# Designing a minibinder against an Hsp90 activator homologue domain

The surface covered by this binder was rich in proline, glycine and nonpolar side chains, spread over loops, strands and part of a helix. Such a surface offers shapes to pack against and exposed backbone groups for hydrogen bonding. It belonged to an Actinomycetes protein, the Activator of Hsp90 ATPase homologue 1/2-like C-terminal domain-containing protein.

Target sequence: MDVTDLDPAEVFSVSHDLPHPPAAVFAAFTDPDRLAAWFGPQGWSVPRESVVLEPRPGGRRDFLMVSDADPRQVVPVRSTCLRLEQDALLEAREVLPGPDGEPSGPHVLQRVELLATGDGGTLLVVSQGPLPAAVHEGAAAGWRSSFARLEALLAAG

The starting binder had 64 residues and three helices: MSKEIEEYMISVIEEAKERGLSDETIEKMTKLMKELVEENDDEYSKYLYRLLLYRFIIQEGANQ

All structures and effects on binding came from a model's predictions, and none was measured. Each trial altered the best design so far, called the parent. Residues are the binder's unless assigned to the target.

## Trial 1: R50H

R50H, in helix 3, increased predicted affinity and was carried forward. Arg50 had rested against target Pro97 and hydrogen-bonded to the backbone of target Pro99. Histidine gave up that bond but lay along target Pro97, Gly98 and Pro99, suggesting that a compact ring suited this stretch. Tyr47 also gained a hydrogen bond to target Ser104, while Tyr8 and Lys46 lost contacts with target Pro99.

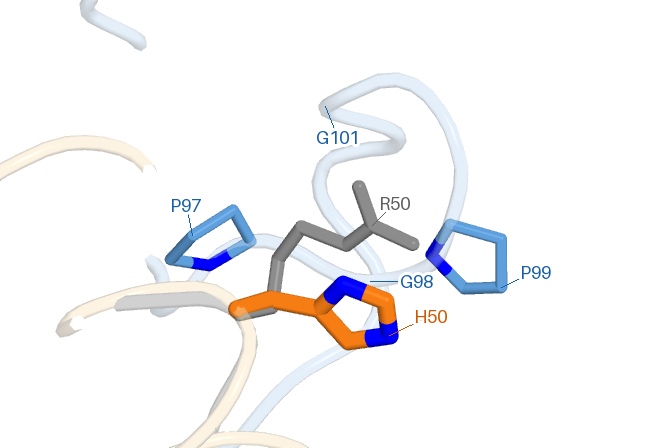
R50H beside target Pro97, Gly98 and Pro99, with the old side chain in gray, the new one in orange and target residues in blue. Throughout, dashed lines are the polar contacts of just the one model drawn; the text goes by what most predictions agree on, which may be fewer bonds.

## Trial 2: N40Y

The loop substitution N40Y gave a poorer predicted binder and was dropped. Tyrosine leaned on target Pro132, which Asn40 had only grazed. However, Leu36 lost target Val135 and Tyr47 lost target Leu96, so the added bulk may have disturbed packing elsewhere.

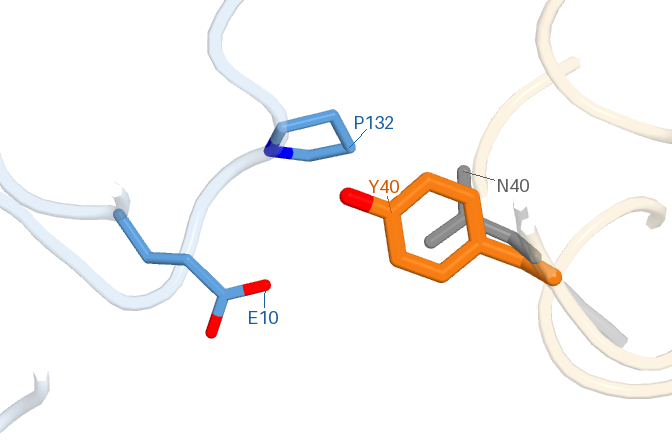
N40Y with target Pro132.

## Trial 3: R19K

With R19K in helix 1, predicted affinity decreased sharply, and the parent stayed. Arg19 had hydrogen-bonded to target Gln73 through both backbone and side chain, whereas lysine kept only the backbone bond. Both residues are positive, so arginine's reach and hydrogen-bonding geometry probably mattered more than charge.

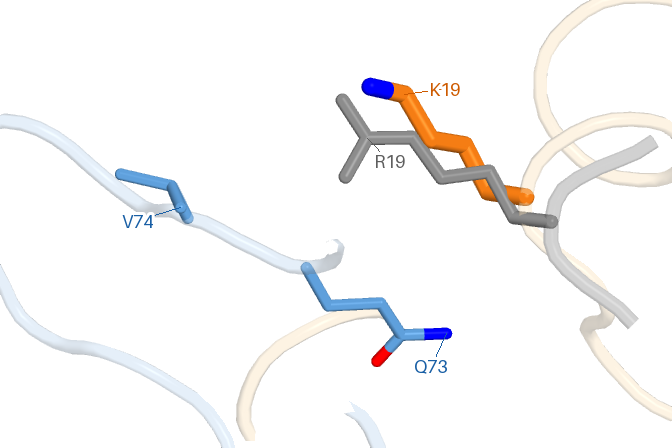
R19K beside target Gln73 and Val74.

## Trial 4: L36E

L36E, in helix 2, was predicted to weaken binding and was not kept. Leucine had covered target Pro132 and Val135, but glutamate met only target Ala134. A carboxylate is costly to remove from water, which likely made it a poor partner for this nonpolar patch.

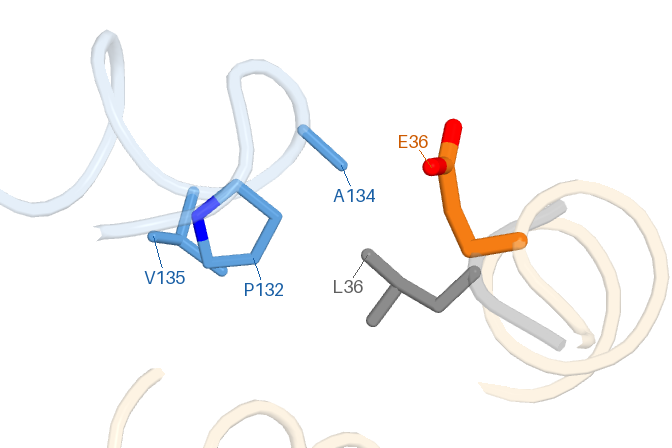
L36E near target Pro132, Ala134 and Val135.

## Trial 5: Y8F and L51I

Combining Y8F in helix 1 with L51I in helix 3 ranked worse, and neither was retained. Position 8 lost its faint contact with target Pro99. Ile51 kept leucine's contact with target Leu96 and added target Pro106, Leu131 and Pro132, but the binder shifted, and Leu36, Tyr44 and Tyr47 each lost packing. Local gains may thus have come at the expense of the wider fit.

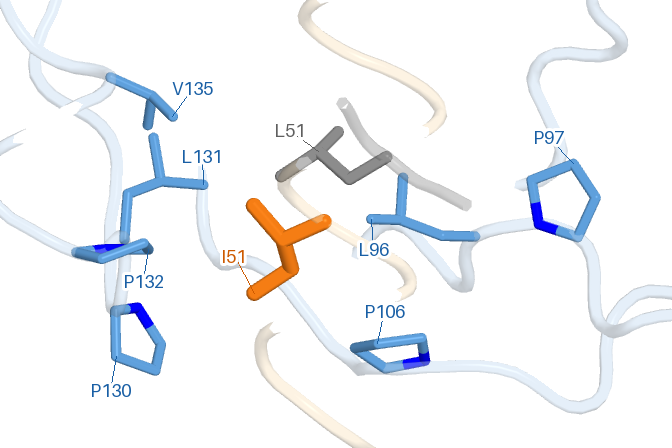
L51I among target Leu96, Pro106, Leu131 and Pro132.

## Trial 6: R55Q

R55Q, in helix 3, produced a better predicted binder, which became the parent. Arg55 had only brushed target Gly138 and Ala139. Glutamine settled against target Gly138 and hydrogen-bonded to the backbone of target Val135. The shorter, neutral side chain may have let the target helix fit more closely, since Leu32, Leu36 and Leu51 also gained contacts there.

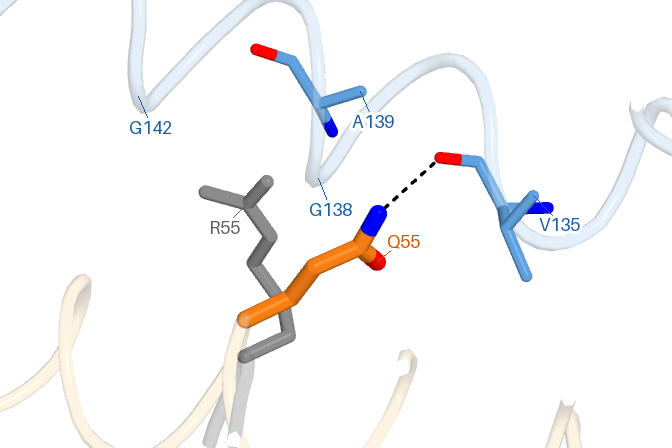
R55Q beside target Val135, Gly138 and Ala139.

## Trial 7: L32W and Y47F

L32W in helix 2 and Y47F in helix 3 made binding much less likely, by the model, and were discarded. Trp32 touched target Ala134, as leucine had. Phe47 kept target Pro106 but exchanged target Gly98 and Gly105 for Leu96. Without its hydroxyl, the ring may have favored a more nonpolar position, although tryptophan's bulk could also have contributed to the decline.

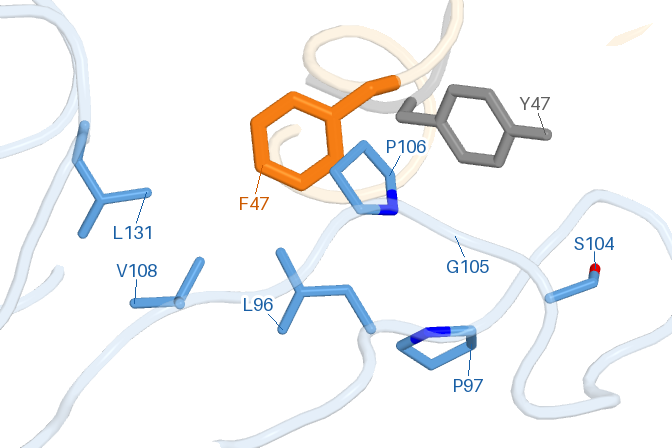
Y47F with target Leu96, Gly105 and Pro106.

## Trial 8: I57V and A62S

Predicted affinity increased with I57V and A62S, both in helix 3, and the pair joined the parent. Valine preserved isoleucine's contact with target Trp44. Where Ala62 had simply touched target Gln42, serine formed a hydrogen bond to its backbone. That bond was a plausible source of the gain, but neither substitution was tested alone.

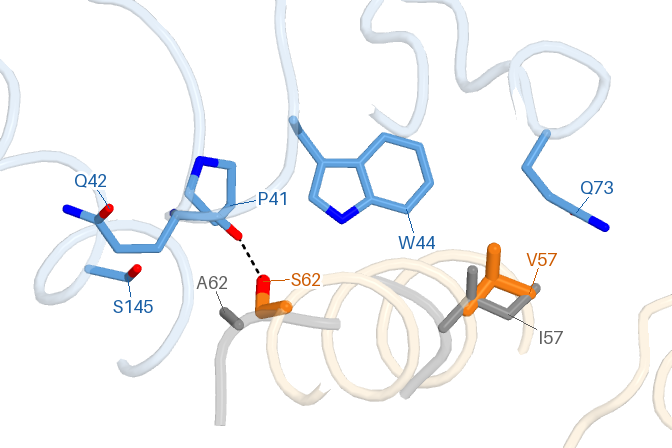
I57V and A62S near target Gln42 and Trp44.

## Trial 9: Q55M and I58G

The helix 3 pair Q55M and I58G ranked far worse and was rejected. Methionine still met target Gly138 but lacked glutamine's hydrogen bond to target Val135. Ile58 had nestled among target Pro41, Trp44 and Val75, with a backbone hydrogen bond to that tryptophan, whereas glycine scarcely reached the target. Either loss could have mattered, as could glycine's tendency to destabilize helices.

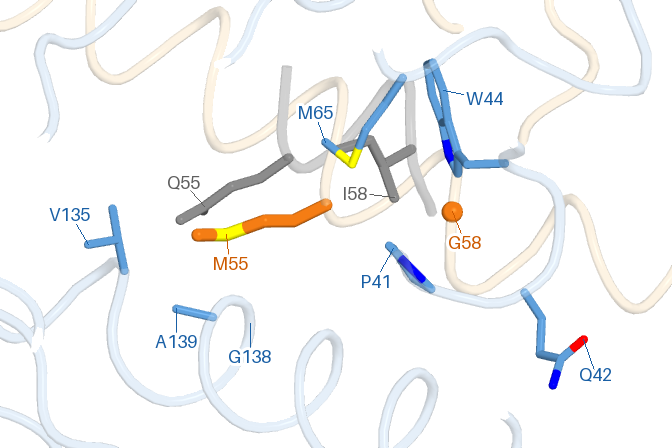
Q55M and I58G with target Pro41, Trp44, Val135 and Gly138.

## Trial 10: Y44T and Y47W

Together, Y44T and Y47W in helix 3 were predicted to weaken binding greatly, so both tyrosines stayed. Tyr44 had contacted target Pro106 and Pro132 and hydrogen-bonded to the backbone of target Pro130. Threonine made no lasting contact. Trp47 kept most of tyrosine's partners, trading target Leu96 for Pro99. The loss at position 44 seemed the likelier cause, though it was not isolated.

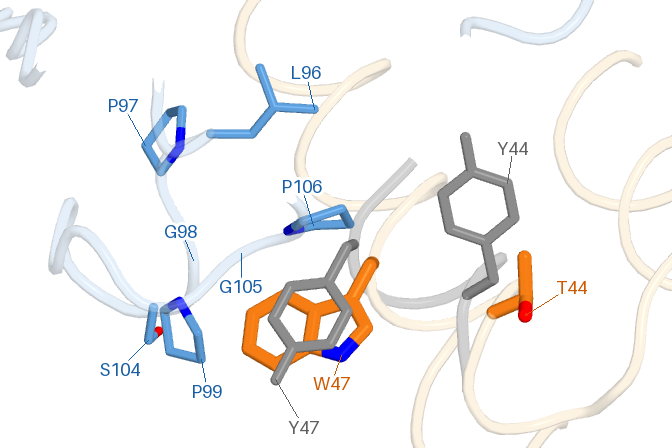
Y44T and Y47W near target Gly98, Pro99, Gly105 and Pro106.

## Trial 11: L32K and Y54D

With L32K in helix 2 and Y54D in helix 3, the design was more likely to bind, by the model, and became the parent. Lys32 hydrogen-bonded to the backbone of target Ala134, which leucine had only skimmed in the preceding parent. Asp54 retained target Val75 and Pro97 while giving up target Pro76 and Gly101, and His50 gained a bond to the backbone of target Gly98. The new hydrogen bonds may have outweighed the lost packing.

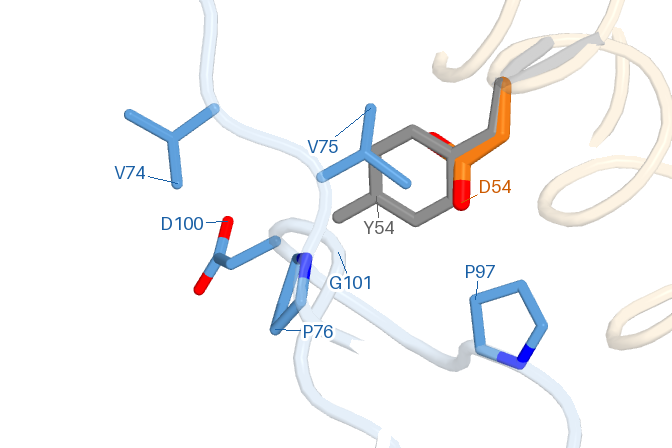
Y54D beside target Val75, Pro76, Pro97 and Gly101.

## Trial 12: L48Y and G61L

L48Y and G61L, both in helix 3, decreased predicted affinity and were set aside. Leu48 had touched only target Pro132, and tyrosine added target Leu96 and Pro106. Leu61 reached target Trp44 and Gln73, where glycine had made little contact. Yet Tyr44 lost its hydrogen bond to target Pro130, and Leu36 and His50 lost packing, perhaps the price of accommodating more bulk.

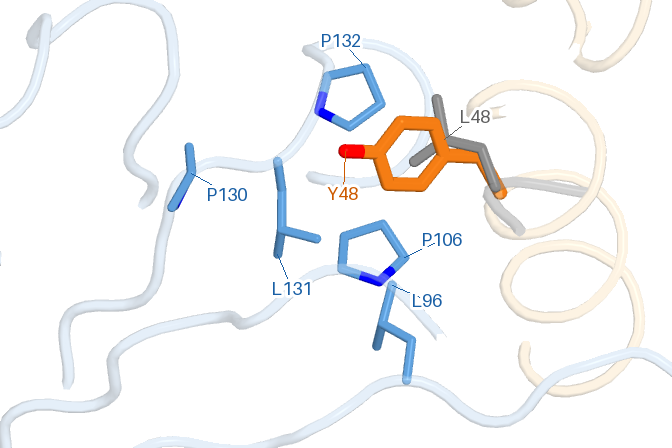
L48Y with target Leu96, Pro106 and Pro132.

## Trial 13: N40Y and Y47P

Pairing N40Y in the loop with Y47P in helix 3 ranked worse, leaving the parent unchanged. Tyr40 again lay against target Pro132, while Pro47 kept target Pro106 but lost target Gly98 and Gly105. Proline can also distort a helix. New hydrogen bonds from Glu15 to target Asp100 and Gly101 apparently did not make up for these changes or for the packing lost by Leu36 and Tyr44.

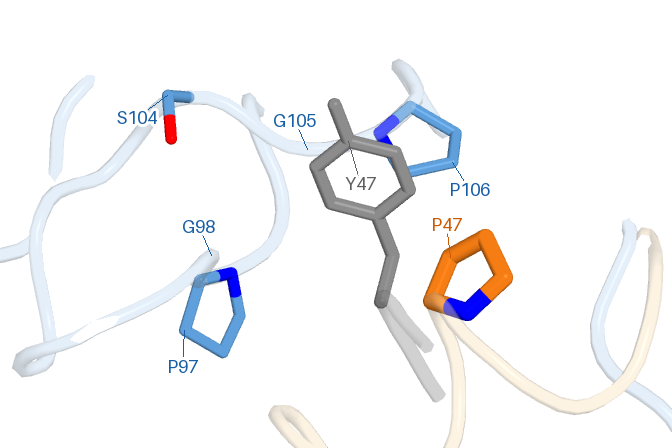
Y47P near target Gly98, Gly105 and Pro106.

## Trial 14: L48Y

L48Y alone gave a far poorer predicted binder and was not adopted. As in trial 12, tyrosine extended from target Pro132 to Leu96 and Pro106, and the same Leu36, Tyr44 and His50 contacts disappeared, despite a new salt bridge between Lys32 and target Glu137. This tied the disruption to Tyr48 and suggested that G61L had softened the earlier penalty.

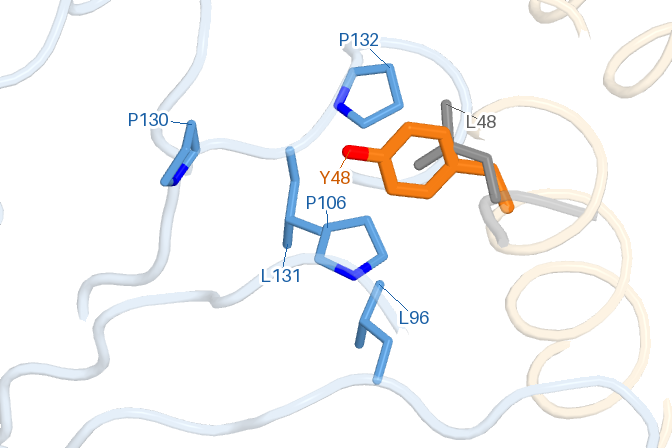
L48Y among target Leu96, Pro106, Pro130 and Pro132.

## Trial 15: E15Q and L48V

Predicted affinity fell steeply with E15Q in helix 1 and L48V in helix 3, and the parent stood. Position 15 remained marginal, grazing target Pro99 instead of Asp100. Valine still met target Pro132, but Leu36 lost target Pro132, Ala134 and Val135. The shorter, beta-branched side chain may have changed how helix 2 sat, although a role for E15Q could not be excluded.

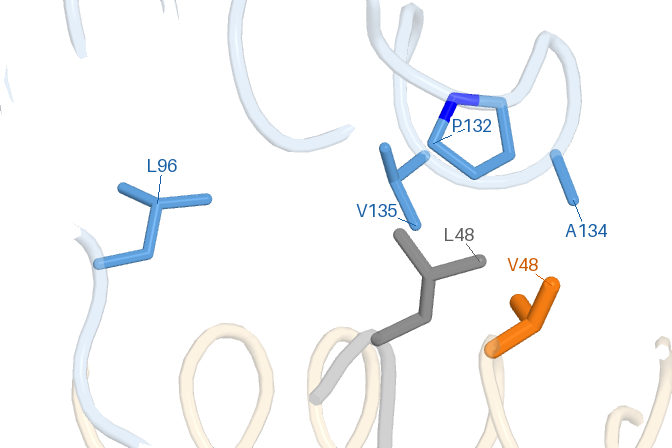
L48V beside target Pro132, Ala134 and Val135.

## Trial 16: R19Y and Y47H

R19Y in helix 1 with Y47H in helix 3 was predicted to weaken binding, and neither was kept. Tyr19 merely rested on target Gln73, losing arginine's hydrogen bonds to target Gln73 and Val74. His47 retained target Gly105 and Pro106, lost target Gly98 and bonded to the backbone of target Pro97. That new bond may have been too little compensation.

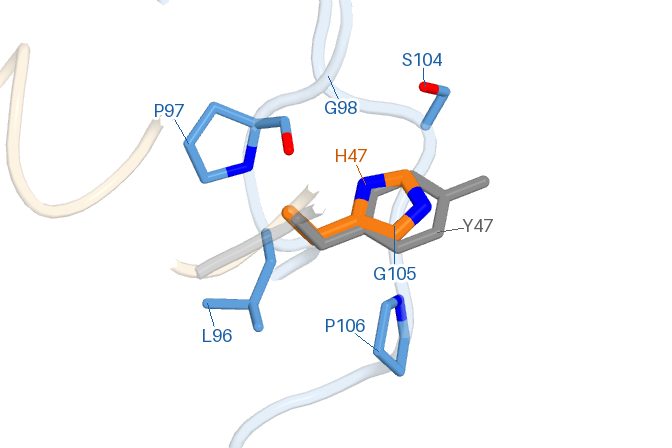
Y47H with target Pro97, Gly98, Gly105 and Pro106.

## The final design and what the target favored

The best design came from trial 11 and ranked far better than the start, with a confidently predicted interface. It carried L32K, R50H, Y54D, R55Q, I57V and A62S.

Final sequence: MSKEIEEYMISVIEEAKERGLSDETIEKMTKKMKELVEENDDEYSKYLYHLLLDQFVIQEGSNQ

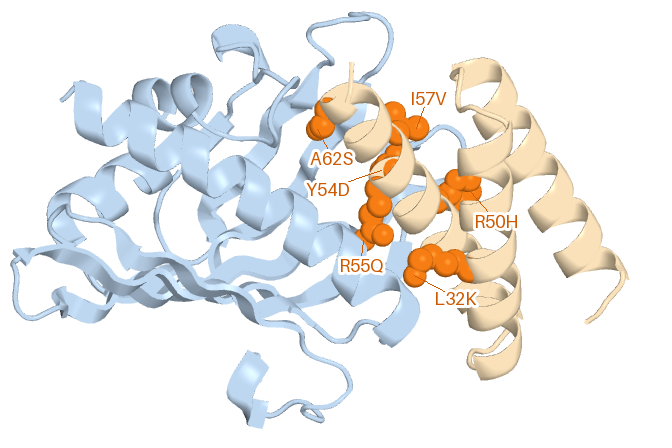
The final complex, with the target in pale blue, the binder in pale orange and side chains that differ from the start as orange spheres.

The predictions favored an interface carried mainly by helix 3. Rings suited the target's proline- and glycine-rich stretches, with Tyr44 and Tyr47 on target Pro106 and His50 along target Pro97 to Pro99. Aliphatic side chains suited the other nonpolar patches: Leu36, Leu48 and Leu51 around target Pro132 and Val135, and Val57 and Ile58 against target Trp44.

Around this packing, the model preferred hydrogen-bonding residues, mostly directed at the target's backbone: Arg19 to target Gln73 and Val74, Lys32 to target Ala134, Gln55 to target Val135 and Ser62 to target Gln42. Support for Lys32 and Ser62 came only from paired substitutions.

The predictions argued against lysine at position 19, glutamate at 36 and tyrosine at 40 or 48. Paired trials also cautioned against shrinking positions 44, 48 or 58 and against replacing Tyr47. Extra contacts at one position were often disfavored when established packing was lost elsewhere, especially that of Leu36 on target Val135.